The surface we wanted to cover on this target had two characters. Part of it was greasy, built from aromatic and aliphatic side chains, and part was charged, with several acids and a couple of arginines close by. The target was a methyltransferase domain-containing protein from Paenibacillus, and the binder was a helical miniprotein of 66 residues.

Target sequence: MTLTSFFRECDPKLKQVVIPLPSFWWSRPYEYAWASQYAQGCVLDAACGISHPFKFWLTEHCDEVHGCDLDPRILSHAAILQDIVVDFGEQEAAWIKQEGYLHRLKLLRADLGMLPYGNESFDTIFCISVFEHLPDAVKPAVMQEFHRTLKGGATLVMTLDYPLANPAFMVQAIQDSGFELKEPHDFSIPEDAITGQGLMCYRLLLTKKPSS
Starting binder sequence: MEKFLEYLSPEARAAYEELRRDRSFSKRAKFGGGEAVIKEFFERHGLPFSLYFSIKTAYYYYKDRE

Co-folded model of the target and the binder:
Amino acid sequence: MTLTSFFRECDPKLKQVVIPLPSFWWSRPYEYAWASQYAQGCVLDAACGISHPFKFWLTEHCDEVHGCDLDPRILSHAAILQDIVVDFGEQEAAWIKQEGYLHRLKLLRADLGMLPYGNESFDTIFCISVFEHLPDAVKPAVMQEFHRTLKGGATLVMTLDYPLANPAFMVQAIQDSGFELKEPHDFSIPEDAITGQGLMCYRLLLTKKPSS
Amino acid sequence: MEKFLEYLSPEARAAYEELRRDRSFSKRAKFGGGEAVIKEFFERHGLPFSLYFSIKTAYYYYKDRE
């Protein structure tokens, strides 16, 4: 099993992440099933989204969970719950509220290129279907901020839409940022690669070199 | 002209320009709506939904830097 590869139809997927996932989410069930394996310690869900439930799941499996997003609704529990109503339903939003998930999270509005966290704060950073959508001019600063805020030897967990983020481009960005791909990895496109909306999805597991 | 448009691909920019002419999009769905609602607008206009996240990201990165 490779640590960096395209998601396949045969790969594990989750139907539920705290709440049932919408049927039109073609890749998230696979992304969350994979990314969840790296949840430990103090974590950041970078550009965590408003209604997206992975941040809630992390609170059950990590010591401390931070989430950030540029969308100003990230600062409002009411706005988050309303977005959950729209995407999931009234019962799901009521469950999230009742169980107190929003009070377990440390949420901030933040530019990924200027993260409001100290050096070496996180054991894992998750960047789920975000990086390929950033303006190209911002991408180097974002990788530098991920590198800065991760502990030495810690992990950056990324998923990306293909062809929006070409693997060859990502290999270069990784090398330029001081991260390394964890072995094993394979960028060949499998016959049963998951697809949706004209896209495929792949995963990168990256390591920050230990401090010397 | 809104500065964030300079950072979009031509395809993404054209899609945004079409969507902003739809008053329903501006009031209900513009970047603060749920994905299901926004997907319906993209489908209504015959636009690839994959462009939504790129447009939203550029909008939030650059709207406060004008």

On the target, the greasy part included F24, W25, L70, L134, P135 and V138. The acids were D71, D83 and D87, the arginines were R73 and R109, and H52 and H133 added polar, aromatic character. Every structure and every outcome in this talk was computed, not measured, so real experiments could disagree with them. The starting binder had no placement on the target that the model could be trusted on, so its contacts were unknown at the outset.

The first candidate carried the mutation T57A, in the binder's last helix. For T57A, binding to the target was predicted to be lower. The threonine stayed. Neither version had a reliable placement, so no contact could be compared. What we can say is that alanine is smaller and lacks the hydroxyl, and losing one or both may have hurt.

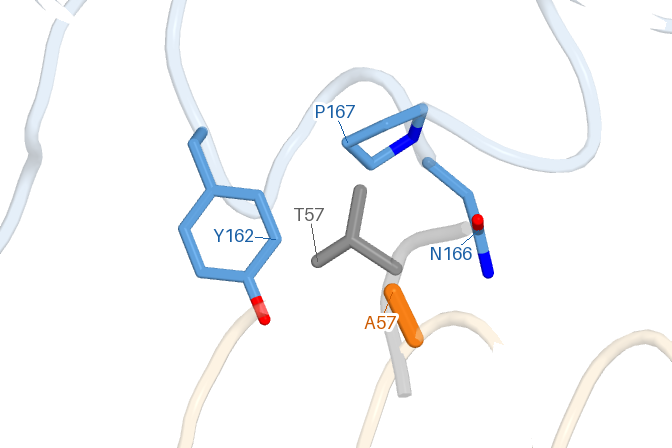
T57A on the binder, old side chain gray and new one orange, with target residues Y162, N166 and P167 in blue. Here and below, any dashes link polar atoms that lie close in one sampled model; some don't hold up in repeat predictions, and the text doesn't count them.

Next came A58G, one position along the same helix. Summary for A58G: a predicted setback, and the alanine was kept. Again there was no dependable placement before or after. Glycine is the more flexible residue and tends to loosen helices, so a less stable helix is a plausible reason, though the models didn't show it directly.

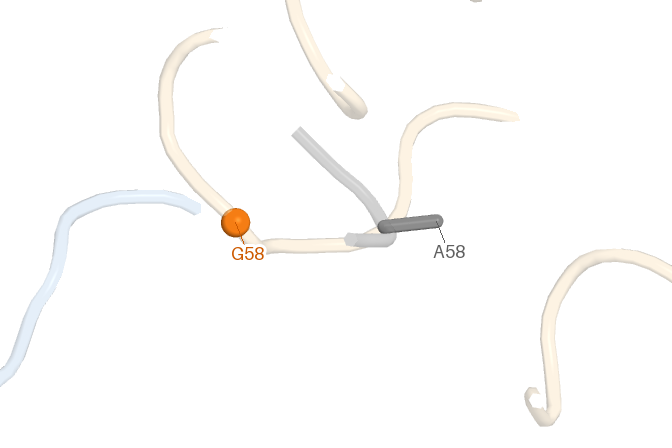
A58G on the binder, with no target residue close enough to be drawn.

The third candidate was E43D, in the fourth helix, a swap that kept the negative charge and shortened the side chain. As a variant of the running best, E43D was predicted to be a stronger binder of the target, and it was carried forward as the new running best. The binder now had a placement we could read, and in it D43 made no lasting contact with the target. The contacts therefore don't explain the gain. Whatever the shorter acid did, it seems to have done it indirectly.

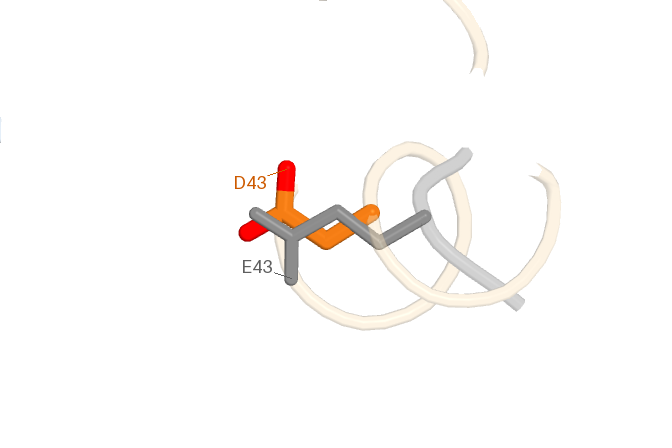
E43D on the binder, with no target residue close enough to be drawn.

Then we looked at G34D, in the loop just before the fourth helix. Scored G34D. Verdict: a predicted loss, so G34 remained. In the running best, this glycine sat lightly against the target's D83, V86 and D87. The aspartate variant had no trustworthy placement of its own. The likely trouble is charge: the mutation put a third acid beside two that the target already had there, and like charges repel.

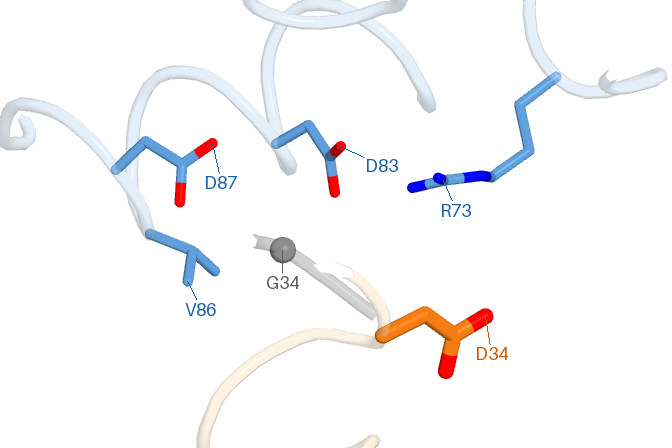
G34D on the binder, near target residues R73, D83, V86 and D87.

K39L followed, in the fourth helix. Judged against the running best, K39L was predicted to confer greatly diminished binding to the target, and the lysine was retained. K39 had been lying against the target's F24, and with leucine the confident placement was gone. That is a puzzle, because leucine is greasy and might have been expected to sit well against a phenylalanine. The contacts don't explain the size of the loss.

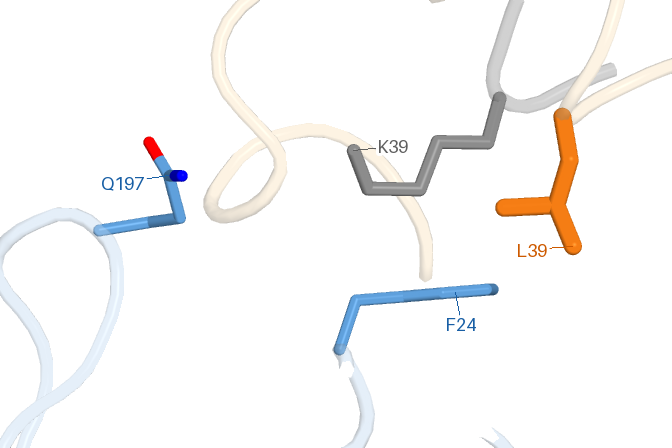
K39L on the binder, near target residues F24 and Q197.

The next candidate was Y61I, back in the last helix. For Y61I, binding to the target was predicted to be higher, and I61 joined D43 in the running best. The old tyrosine had touched the target's L70, D111, L134, P135 and V138, and its side chain had hydrogen-bonded to D111 and to the backbone of L112. Isoleucine gave up both hydrogen bonds and kept the contacts with L70, P135 and V138. So this was a trade of polar contacts for a smaller, purely greasy side chain. Since the residues it still touched were themselves nonpolar, a good match in polarity is the likely reason.

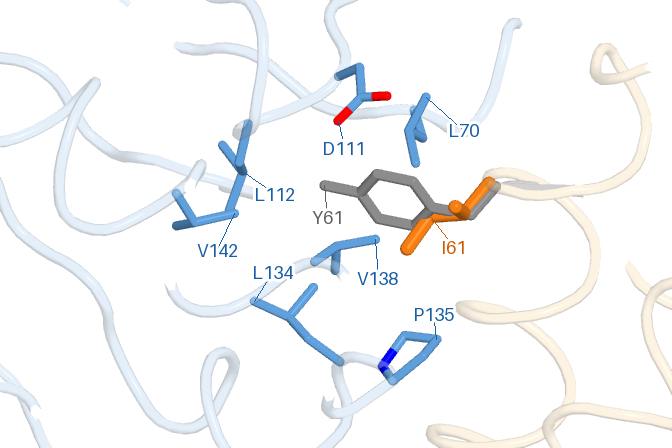
Y61I on the binder, near target residues L70, D111, L112, L134, P135, V138 and V142.

After that came a double candidate, F49L + K56Q, with both mutations in the last helix. Summary for F49L + K56Q: a large predicted setback, and neither was kept. F49 had only grazed the target's F24 and Q197. K56 had been doing more: it lay against D71 and formed a salt bridge with it, even though its positive charge was also near the target's R73. The variant lost its reliable placement. Glutamine has no charge to pair with D71, which may have contributed, but with two mutations made together we can't divide the blame.

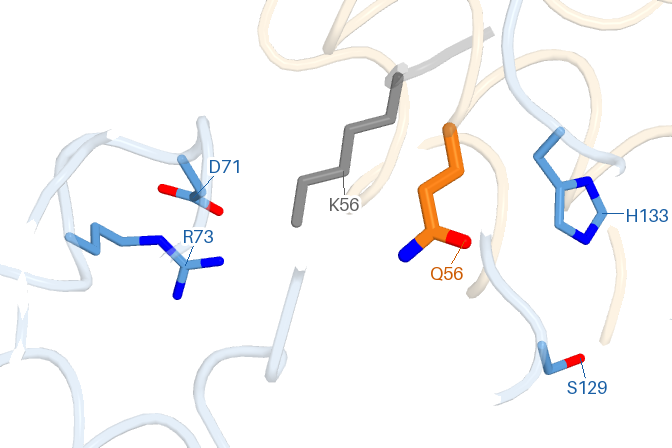
K56Q, from the F49L + K56Q candidate, near target residues D71, R73, S129 and H133.

Another double candidate was K30F + G34S, with K30 in the third helix and G34 in the loop we had visited before. As a variant of the running best, K30F + G34S was predicted to be a much stronger binder of the target, and both mutations were carried forward. Residue 30 made no lasting contact with the target as lysine or as phenylalanine. Position 34 did change: where glycine had only brushed D83, V86 and D87, serine hydrogen-bonded to D83 and lay against V86. There were costs elsewhere, as E35 lost a hydrogen bond to W25 and V37 lost its firmer contact with V86. Serine is small, polar and uncharged, which suits a spot beside an acid, but the two mutations were never separated, so the credit stays shared.

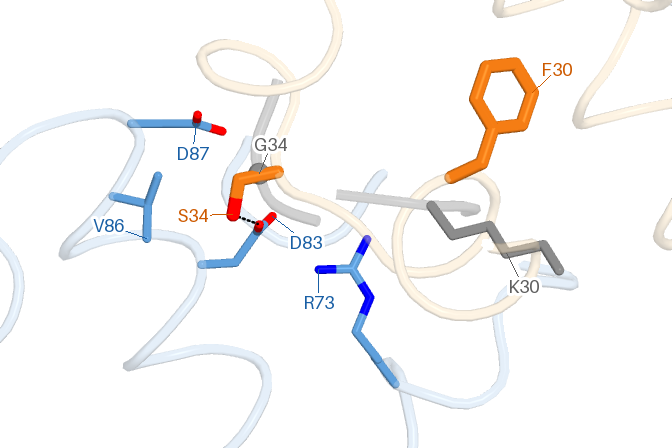
K30F + G34S on the binder, near target residues R73, D83, V86 and D87.

We then tried E35H, at the start of the fourth helix. Scored E35H. Verdict: a large predicted loss, and the glutamate stayed. E35 had hydrogen-bonded to the target's H52, while its backbone hydrogen-bonded to D87. Histidine preserved the backbone bond and lost the one to H52, and the neighboring A36 lost its contact with F24. Swapping an acid for a histidine opposite another histidine removed a favorable polar pairing, which probably accounts for some of the drop.

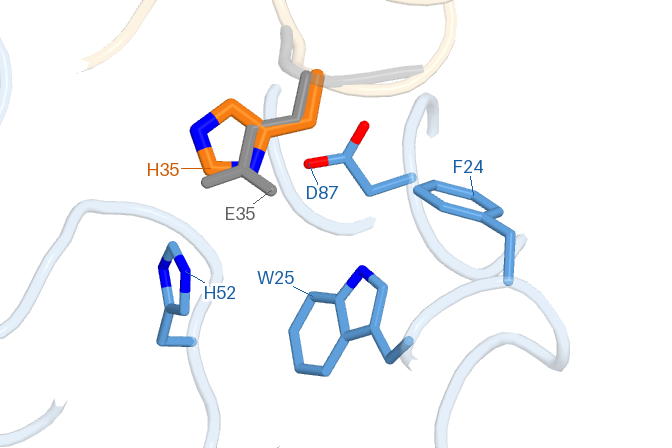
E35H on the binder, near target residues F24, W25, H52 and D87.

V37I came next, two residues further along that helix. Judged against the running best, V37I was predicted to confer no real change in binding to the target, so valine was left in place. V37 had only skimmed the target's V86, and the larger isoleucine made fuller contact with it. That extra greasy contact apparently bought nothing overall.

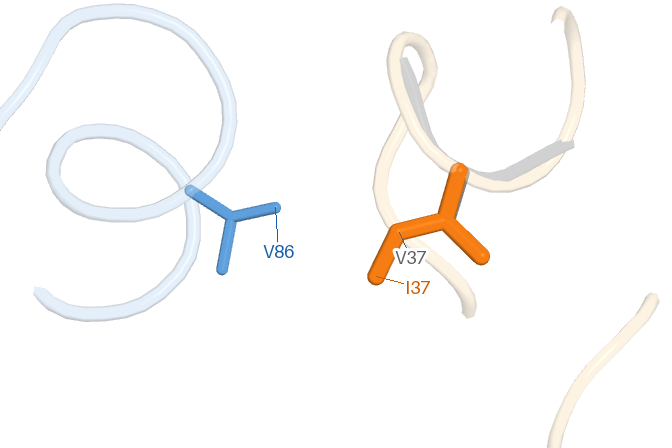
V37I on the binder, near target residue V86.

K56E returned us to the lysine facing D71, this time on its own. For K56E, binding to the target was predicted to be much lower, and K56 was kept. The salt bridge and the packing against D71 were gone, along with any reliable placement. Here the reasoning is simple: the mutation set a negative charge where a positive one had been paired with an acid, so repulsion from D71 is the probable cause. The nearby R73 evidently did not make up for it.

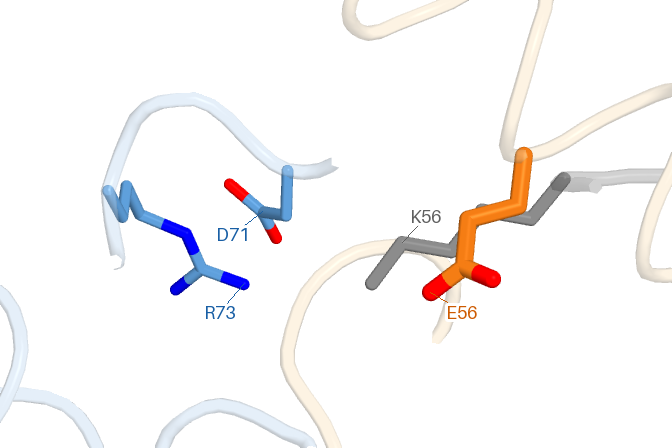
K56E on the binder, near target residues D71 and R73.

The following candidate was L51D, near the beginning of the last helix. Summary for L51D: a large predicted setback, and the leucine remained. L51 had made no lasting contact with the target, so no lost contact can explain the result. Leucine is greasy and aspartate is charged, so the mutation may have upset the binder itself, but that is only an inference.

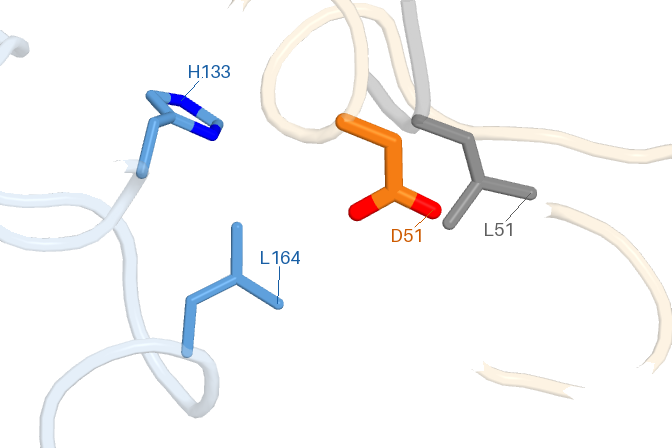
L51D on the binder, near target residues H133 and L164.

G33E brought us back to the loop. As a variant of the running best, G33E was predicted to be a far weaker binder of the target, and glycine was retained. The backbone of residue 33 hydrogen-bonded to the target's R73 both before and after, so the listed contact survived. A glutamate near an arginine might even have looked attractive on charge. The contacts don't explain the loss; the bulk of the new side chain in a tight loop is one possibility.

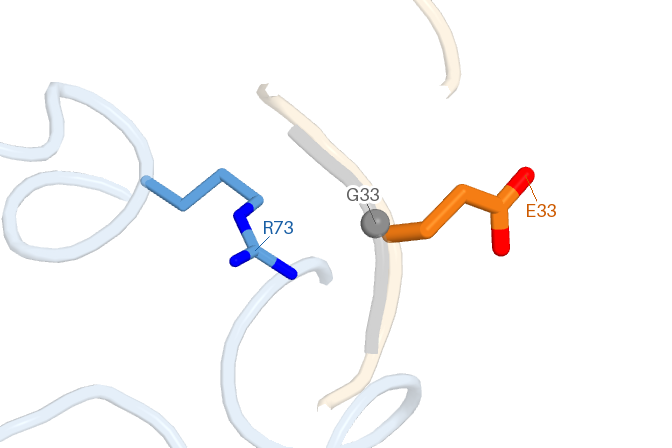
G33E on the binder, near target residue R73.

With E35Q we revisited the residue facing H52. Scored E35Q. Verdict: a predicted loss, and E35 stayed. Glutamine kept the hydrogen bond to H52 and the backbone bond to D87, so the contacts looked the same. What disappeared was the negative charge, which suggests that the charge itself was useful beside the histidine.

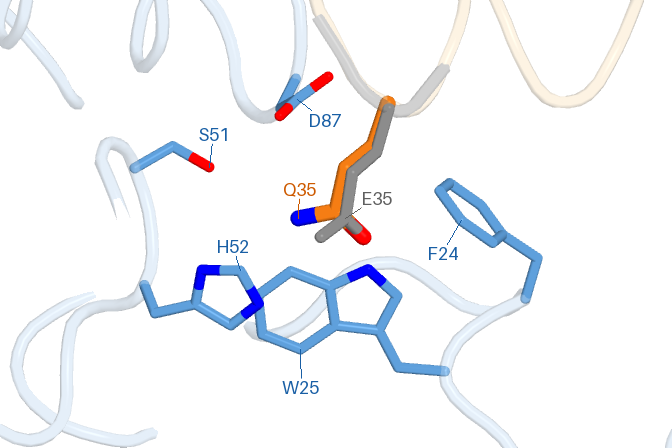
E35Q on the binder, near target residues F24, W25, S51, H52 and D87.

K56R kept the positive charge at position 56 and enlarged the side chain. Judged against the running best, K56R was predicted to confer diminished binding to the target, so the lysine was kept once more. Arginine held the salt bridge with D71 but lost the packing against it, while E35 regained a hydrogen bond to W25. The bulkier group probably fitted less well here, and the gain at E35 did not compensate.

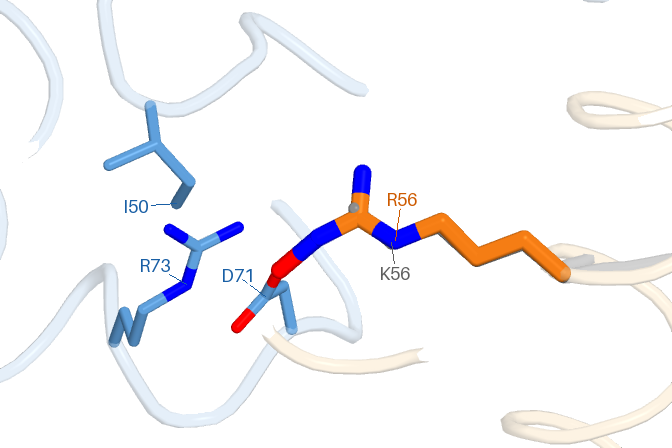
K56R on the binder, near target residues I50, D71 and R73.

That left the running best as the overall best: the starting binder plus E43D, Y61I, K30F and G34S. It was predicted to bind far better than the start, with an interface the model was confident in.

Final binder sequence: MEKFLEYLSPEARAAYEELRRDRSFSKRAFFGGSEAVIKEFFDRHGLPFSLYFSIKTAYYIYKDRE

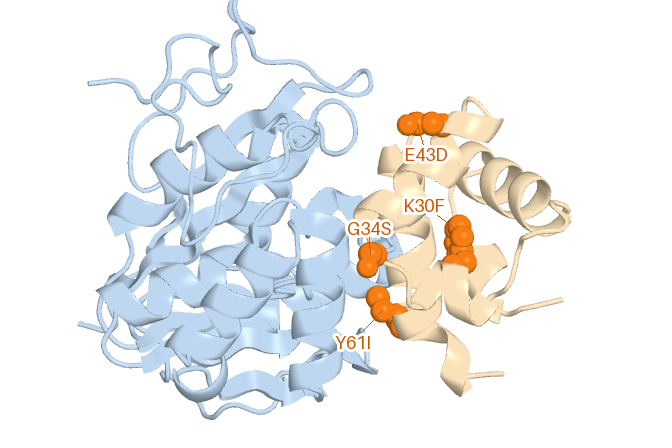
The whole final complex, target pale blue and binder pale orange, with the side chains that differ from the start shown as orange spheres.

So what did this target want from a binder, as far as the predictions go? Beside D71 they favored lysine at position 56: positive, and slim enough to pack. Reversing the charge was heavily penalized, and arginine also fell short. Facing H52, they favored glutamate at 35 over both glutamine and histidine. Against L70, P135 and V138, they favored a greasy isoleucine at 61 over tyrosine, with Y60 and Y62 covering neighboring ground. Near D83 and V86, a small polar serine at 34 looked suitable, though its benefit was never separated from that of K30F, and an added acid there was disfavored. K39 against F24 and glycine at 33 beside R73 were best left alone, for reasons the contacts don't settle. The things to avoid were negative charge facing the target's acids, and changes to residues such as L51 on the assumption that a side chain that doesn't touch the target doesn't matter.